# Mutating a minibinder against ribosomal protein uL23

The target is bacterial uL23, a protein of the large ribosomal subunit that sits near the exit of the tunnel through which new proteins emerge.

Target sequence: MRGTLVLLRPVITERSMTETGSGRYTFEVIKDATKQEIAAAVAEAFKVDVVDVNTMTVRGKERRLGRRIGRRPDWKKAIVTIAEGQKIERYFVEGV

Our starting point is an 86-residue helical minibinder: SEEEEKEELIEFLYKVAEKIEKLPVEDYEEVAKLQGVDGISKEEMARMLRELAELIKKEGLKAAEEALDLEFNARMFFVYLKQKEQ

Predicted complex (target, then binder):
């Protein structure tokens, strides 16, 4: 995990898109990613200065399939704050 | 400026495409699997990135809005490549 790819995909929701107005961008990351690894990956990928990283584990949602109940694996989310006046271009398509 | 951003993205896409073609297949497949694009060969990925760069050259940055996933994939390959250089 150290020195490997840590960002998996952007997390695009109504909330995460709203947070971009405050310089916060949300990503799914590998389970073992440290905040330092996440900050470095975002800075390198998007040429921005990262000032903070908050991580959290998101409980996988229950999924019903007939009489069986399965649960998707828990996943790790990172909210990355970048320096004032910077933005990550094309994080999402604006407009409905 | 918007023209500078366009030219930087075009250059970036070509650069990543070239580096992807030079990756050992095993290294490419590792990143592709993590990104959920393991059904796309490294040669096809490189071609797609170059085609996107050409489309941006022709139509401007608006073309990139139709390929956000592809741009994200390119940036993750770039991060991987930079880590290998260290």
């Amino acid at each position: 995990m150290r020195g490997t790819l840590v960002l998996l995909r952007p997390v695009i929701t109504e909330r995460s898109m709203t947070e971009t107005g405050s310089g916060r961008y949300t990503f799914e990351v590998i389970k073992d990613a440290t905040k330092q690894e996440i900050a470095a990956a975002v800075a390198e990928a998007f040429k921005v200065d990262v000032v903070d990283v908050n991580t959290m584990t998101v409980r996988g949602k229950e999924r019903r399939l007939g009489r069986r109940i399965g649960r998707r694996p828990d996943w790790k989310k990172a909210i990355v704050t970048i320096a004032e006046g910077q933005k990550i271009e094309r994080y999402f398509v604006e407009g409905v | 400026s918007e023209e500078e951003e366009k030219e930087e993205l075009i250059e970036f896409l070509y650069k990543v495409a070239e580096k992807i073609e030079k990756l050992p297949v095993e290294d490419y497949e590792e990143v592709a699997k993590l990104q959920g694009v393991d059904g796309i060969s490294k040669e096809e990925m490189a071609r797609m990135l170059r085609e996107l760069a050409e489309l941006i050259k022709k139509e401007g940055l608006k073309a990139a809005e139709e390929a956000l996933d592809l741009e994200f994939n390119a940036r993750m390959f770039f991060v991987y490549l930079k880590q290998k250089e260290q």

The site on the target combines strand residues L8, R9, P10 and F27 with a helical face made of A41, E44, A45 and F46. Loops add the N-terminal stretch around L5 and L7, and a C-terminal stretch carrying E89 and R90. The binder lays its fifth helix across this surface, with further contacts from its first and second.

All structures and binding outcomes here are computed, and none has been tested by experiment. Each step mutates the current lead, meaning the best design so far, and is compared with it.

## Step 1: E5Y and F72L

Problem: What happens when the binder takes E5Y in helix 1 together with F72L in helix 5?

Solution: Predicted binding is far weaker, and the starting design stays. Binder E5 had formed a salt bridge with target R90, while F72 nestled against target L8, R9, P10, F27 and F46. The variant has no reliable docked arrangement. Losing either the charge or the ring could be responsible, and this pair cannot separate them.

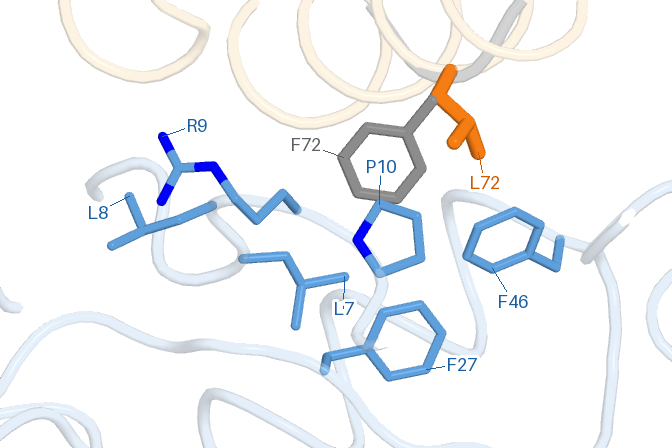
F72L, overlaid on the earlier pose near target L8, F27 and F46, with the old side chain gray, the new one orange and target residues blue. Only one of the repeated predictions is pictured each time, with dashes for its possible hydrogen bonds; a bond that most other predictions lack is treated as absent in the text.

## Step 2: F78W

Problem: How does a larger aromatic side chain, F78W, fare in binder helix 5?

Solution: It is predicted to improve binding and becomes the current lead. Phenylalanine only rested against target E44. Tryptophan keeps that contact and adds a hydrogen bond, a plausible source of the gain, since its indole NH suits a carboxylate. Elsewhere, binder V31 replaces Q35 against target L5.

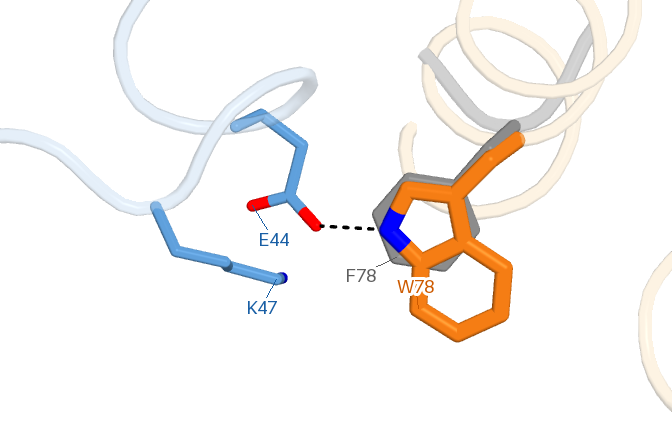
F78W beside target E44 and K47.

## Step 3: E71D

Problem: What does shortening an acid in binder helix 5, E71D, do?

Solution: The modelled interaction is essentially unchanged, so E71 stays. Aspartate makes the same salt bridge to target R90 as glutamate, suggesting that the flexible arginine accommodates either length. Binder Q35 also takes back the target L5 contact from V31.

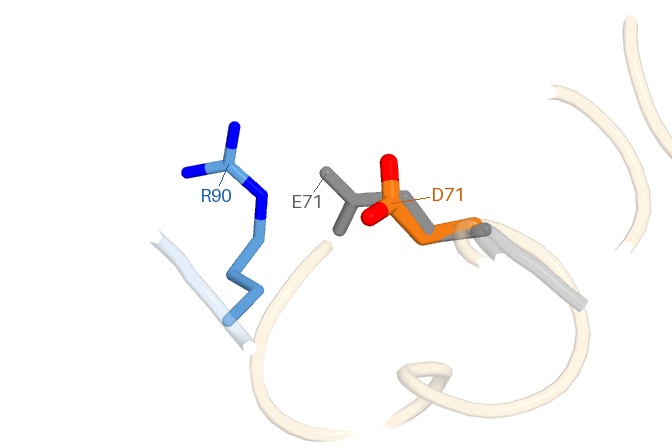
E71D with target R90.

## Step 4: Q35M

Problem: Is methionine a suitable replacement in binder helix 2, as Q35M?

Solution: The variant is greatly inferior by the score and is dropped. Glutamine had hydrogen-bonded to the backbone of target L7, whereas the methionine version cannot be placed with confidence. Methionine is similar in size but lacks the amide, so the exposed backbone probably needs a polar partner.

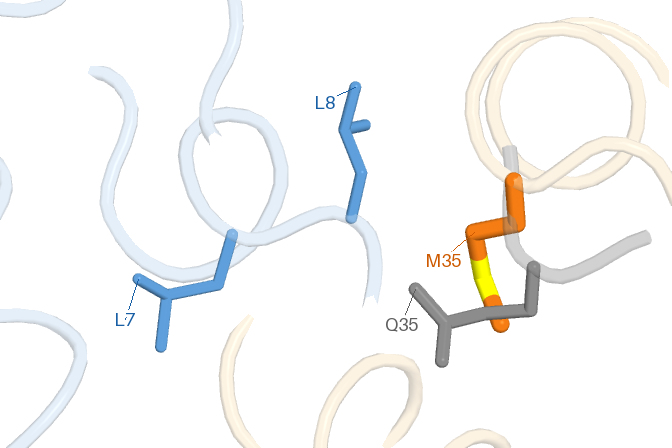
Q35M next to target L7 and L8.

## Step 5: L9K and Y80Q

Problem: How does the binder respond to L9K in helix 1 plus Y80Q in helix 5?

Solution: The modelled interaction gets much weaker, and neither mutation is kept. Binder L9 had only grazed target R90, and Y80 lay against target M1 and L5. No dependable complex emerges. Lysine might repel R90, or glutamine might give up useful nonpolar contact, but neither effect is isolated.

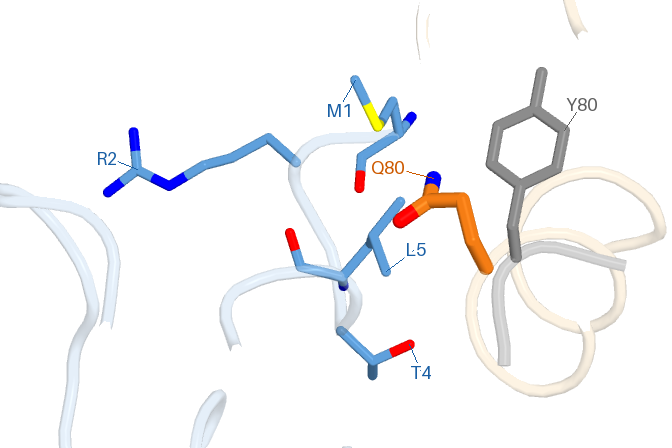
Y80Q, overlaid on the earlier pose, with target M1, R2, T4 and L5.

## Step 6: G36R

Problem: What follows from G36R, in the loop after binder helix 2?

Solution: Predicted binding is much stronger, making this the current lead. Glycine had no lasting contact, while arginine lies against target R9. Both are positive, but arginines can stack their flat guanidinium groups.

The neighborhood shifts too. Binder L34 gains a backbone hydrogen bond to target R9, and binder E30 bonds to target T4. Against target L5, binder Q35 replaces V31 and L34. The benefit may come from this whole rearrangement.

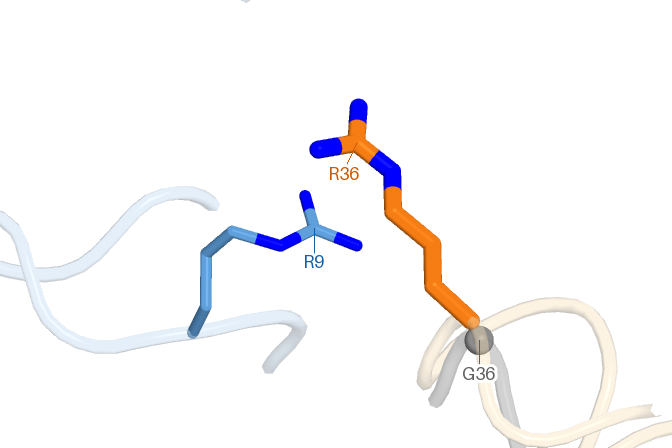
G36R alongside target R9.

## Step 7: R75H

Problem: What is the effect of R75H in binder helix 5?

Solution: It is predicted to impair binding severely, and R75 stays. Arginine had lain across target A45 and F46 and hydrogen-bonded to the A45 backbone, despite the like charge of target R90 nearby. The histidine variant finds no convincing placement, perhaps because its shorter side chain cannot reproduce those contacts.

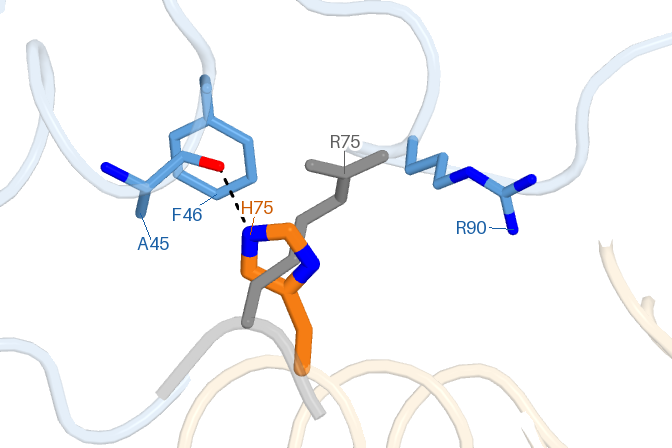
R75H among target A45, F46 and R90.

## Step 8: F72L

Problem: How does the binder's F72L fare on its own?

Solution: Predicted binding is far weaker, so F72 is retained. Its ring had fitted against target L8, R9, P10, F27 and F46, and with leucine the docking becomes uncertain. Leucine is also hydrophobic, so the ring's size and flat shape likely matter. This mutation could account for step 1, though the effect of E5Y remains unknown.

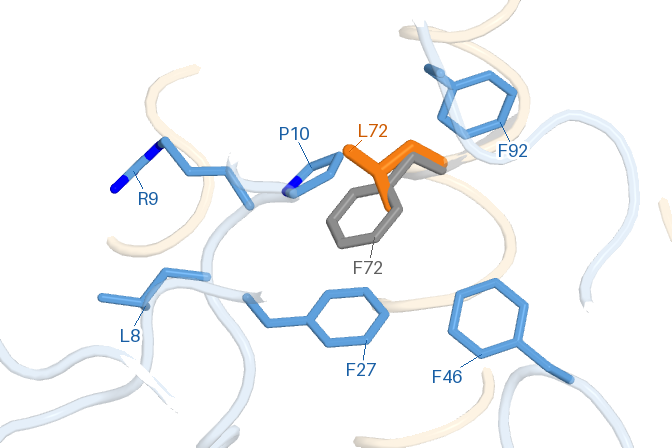
F72L, overlaid on the earlier pose, with target L8, R9, P10, F27, F46 and F92.

## Step 9: R75E

Problem: What does a charge reversal in binder helix 5, R75E, bring?

Solution: The modelled interaction gets far weaker, with no trustworthy pose, and the lead stands. Glutamate removes the like-charge pairing with target R90, but cannot donate arginine's hydrogen bond to the target A45 backbone. Together with histidine, this suggests that arginine's reach and hydrogen bonding outweigh any repulsion.

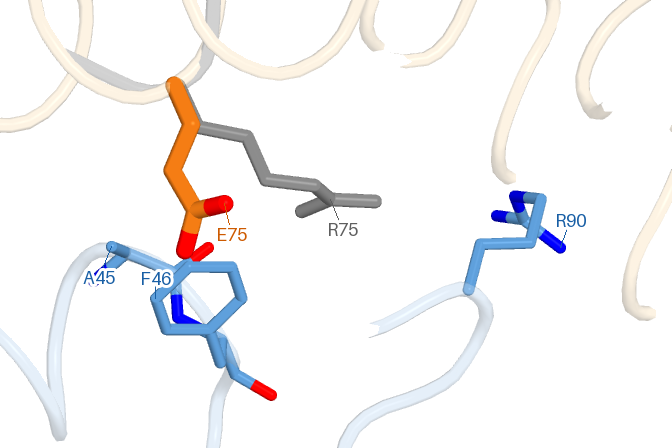
R75E, overlaid on the earlier pose, near target A45, F46 and R90.

## Step 10: L9M

Problem: Does L9M in binder helix 1 make a difference?

Solution: Predicted binding is about the same, and L9 stays. Leucine and methionine both just brush target R90, so exchanging one nonpolar side chain for another at this edge appears to matter little.

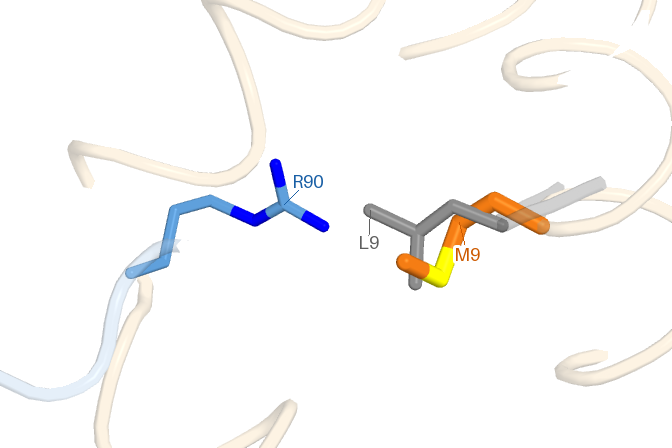
L9M near target R90.

## Step 11: L34A and R36G

Problem: What comes of combining L34A in binder helix 2 with R36G in the following loop?

Solution: The pair is far inferior by the score and is discarded. Binder L34 had pressed on target L8 and bonded through its backbone to target R9, whereas alanine only skims L5, L8 and R9. Glycine loses the R9 contact, and binder E30 lets go of target T4. Undoing step 6 may be explanation enough, so alanine's share is unclear.

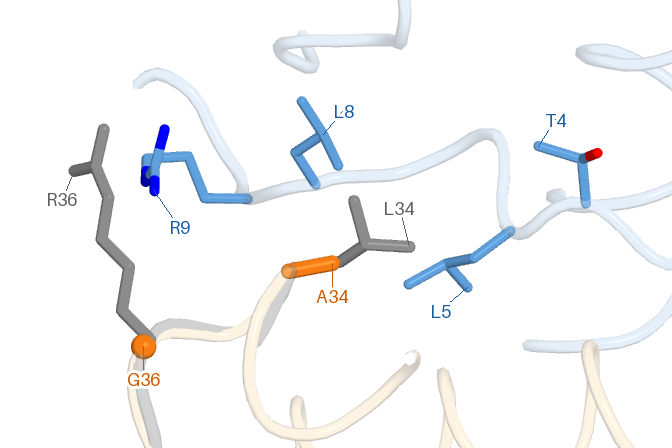
L34A and R36G with target T4, L5, L8 and R9.

## Step 12: Q35Y

Problem: How does an aromatic ring do in binder helix 2, as Q35Y?

Solution: Predicted binding is much weaker, so Q35 remains. Tyrosine lies against target L5, L7 and L8 and keeps the hydrogen bond to the L7 backbone, but loses glutamine's bond to L8. Binder L34 and R36 also lose their contacts with target R9, as does E30 with target T4. As with methionine, extra nonpolar surface seems a poor trade for the amide.

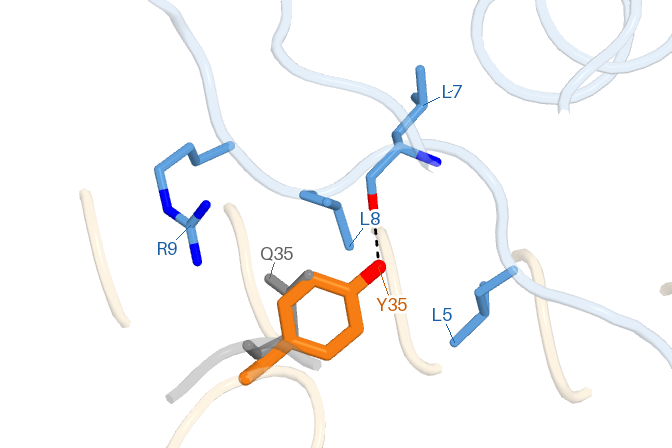
Q35Y beside target L5, L7, L8 and R9.

## Step 13: M48K and L81I

Problem: What happens with M48K in binder helix 3 and L81I in helix 5?

Solution: The modelled interaction gets stronger, and both mutations enter the current lead. Neither position makes a persistent target contact before or after, so the contacts do not explain the gain. An effect on the binder's own fold is possible, and neither mutation can be credited alone.

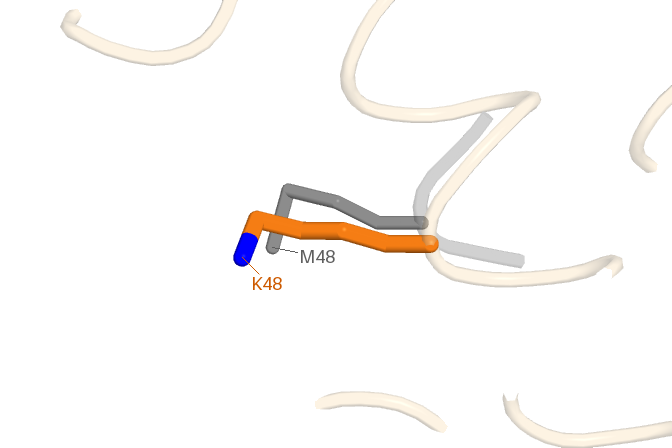
M48K, with no target residue close enough to be drawn.

## Step 14: E71K

Problem: What does E71K do in binder helix 5?

Solution: It is predicted to impair binding heavily and is set aside. Glutamate had formed a salt bridge with target R90, and the lysine variant has no well-defined bound position. Since aspartate was tolerated, negative charge seems to be what counts opposite this arginine.

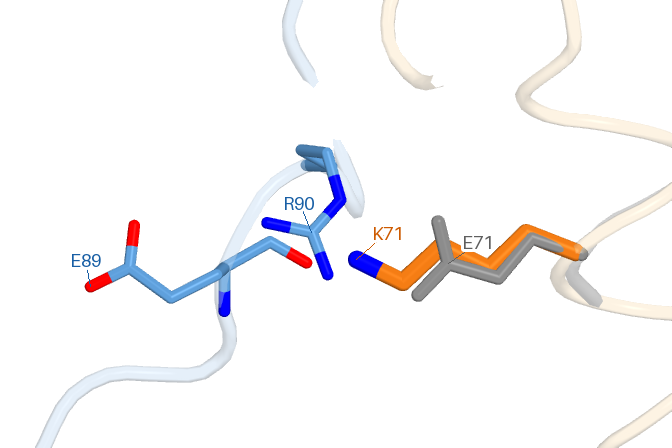
E71K, overlaid on the earlier pose, near target E89 and R90.

## Step 15: L34M

Problem: How does L34M play out in binder helix 2?

Solution: By the score it is level with the lead, which keeps L34. Methionine preserves the contact with target L8 and the backbone hydrogen bond to target R9, and also reaches target L5. Either sizeable nonpolar side chain appears to serve.

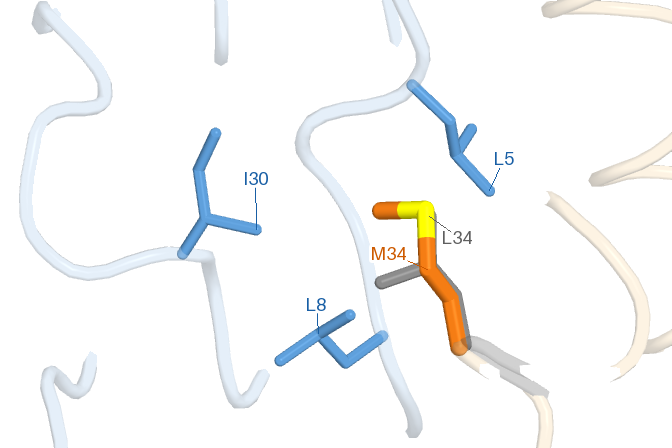
L34M with target L5, L8 and I30.

## Step 16: E65W and Y80N

Problem: What results from E65W in binder helix 4 together with Y80N in helix 5?

Solution: Predicted binding is far weaker, and the lead is unchanged. Binder E65 had rested on target R90, while Y80 lightly touched target G3 and L5. The variant yields no credible complex. Both pairs that replace Y80 fare poorly, but here bulky tryptophan displacing an acid beside R90 could equally be the cause.

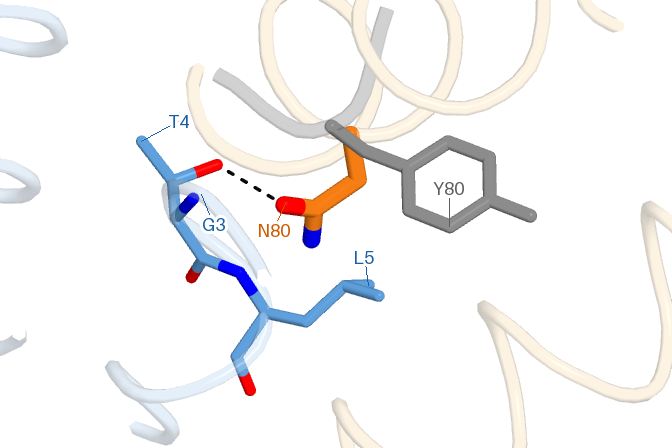
Y80N near target G3, T4 and L5.

## Step 17: L68N

Problem: What does a polar substitution, L68N, do in binder helix 5?

Solution: The modelled interaction holds about steady, and L68 stays. Leucine leans on target R90, whereas asparagine hydrogen-bonds to that residue's backbone. One kind of contact appears to compensate for the other.

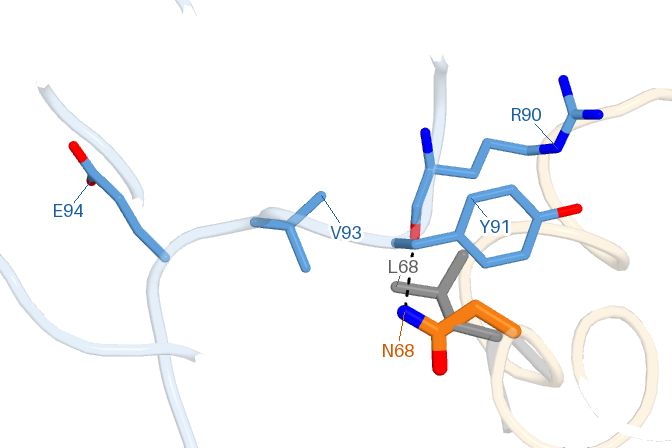
L68N with target R90, Y91, V93 and E94.

## The final design

The best design comes from step 13 and carries G36R, M48K, F78W and L81I. Its predicted binding is much stronger than the starting design's, and its interface is modelled with confidence.

Final sequence: SEEEEKEELIEFLYKVAEKIEKLPVEDYEEVAKLQRVDGISKEEMARKLRELAELIKKEGLKAAEEALDLEFNARMFWVYIKQKEQ

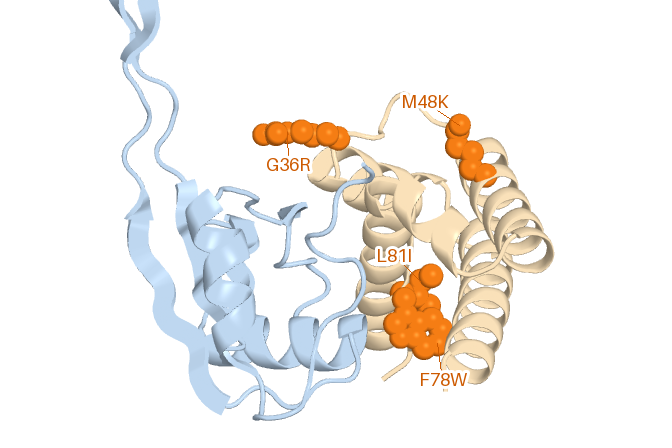
The final complex, with the target pale blue, the binder pale orange and side chains that differ from the start as orange spheres.

## What this target wants from a binder

The predictions favor an interface built on helix 5. Binder F72 supplies an aromatic ring for the patch around target L8, F27 and F46, and R75 reaches the target A45 backbone. Tryptophan at 78 both touches and hydrogen-bonds to target E44. Binder M76 and V79 add nonpolar contact, though neither was varied.

Around helix 2, the models prefer glutamine at binder position 35 for the target's L7 and L8 backbone, and arginine at 36 against target R9. Leucine or methionine suits position 34. Facing target R90, binder position 71 does well with either acid, while 68 accepts leucine or asparagine.

The predictions argue against leucine at 72, histidine or glutamate at 75, methionine or tyrosine at 35, glycine at 36 and lysine at 71. Binder E5, E65 and Y80 are prudent to keep, although they were only ever changed alongside another residue.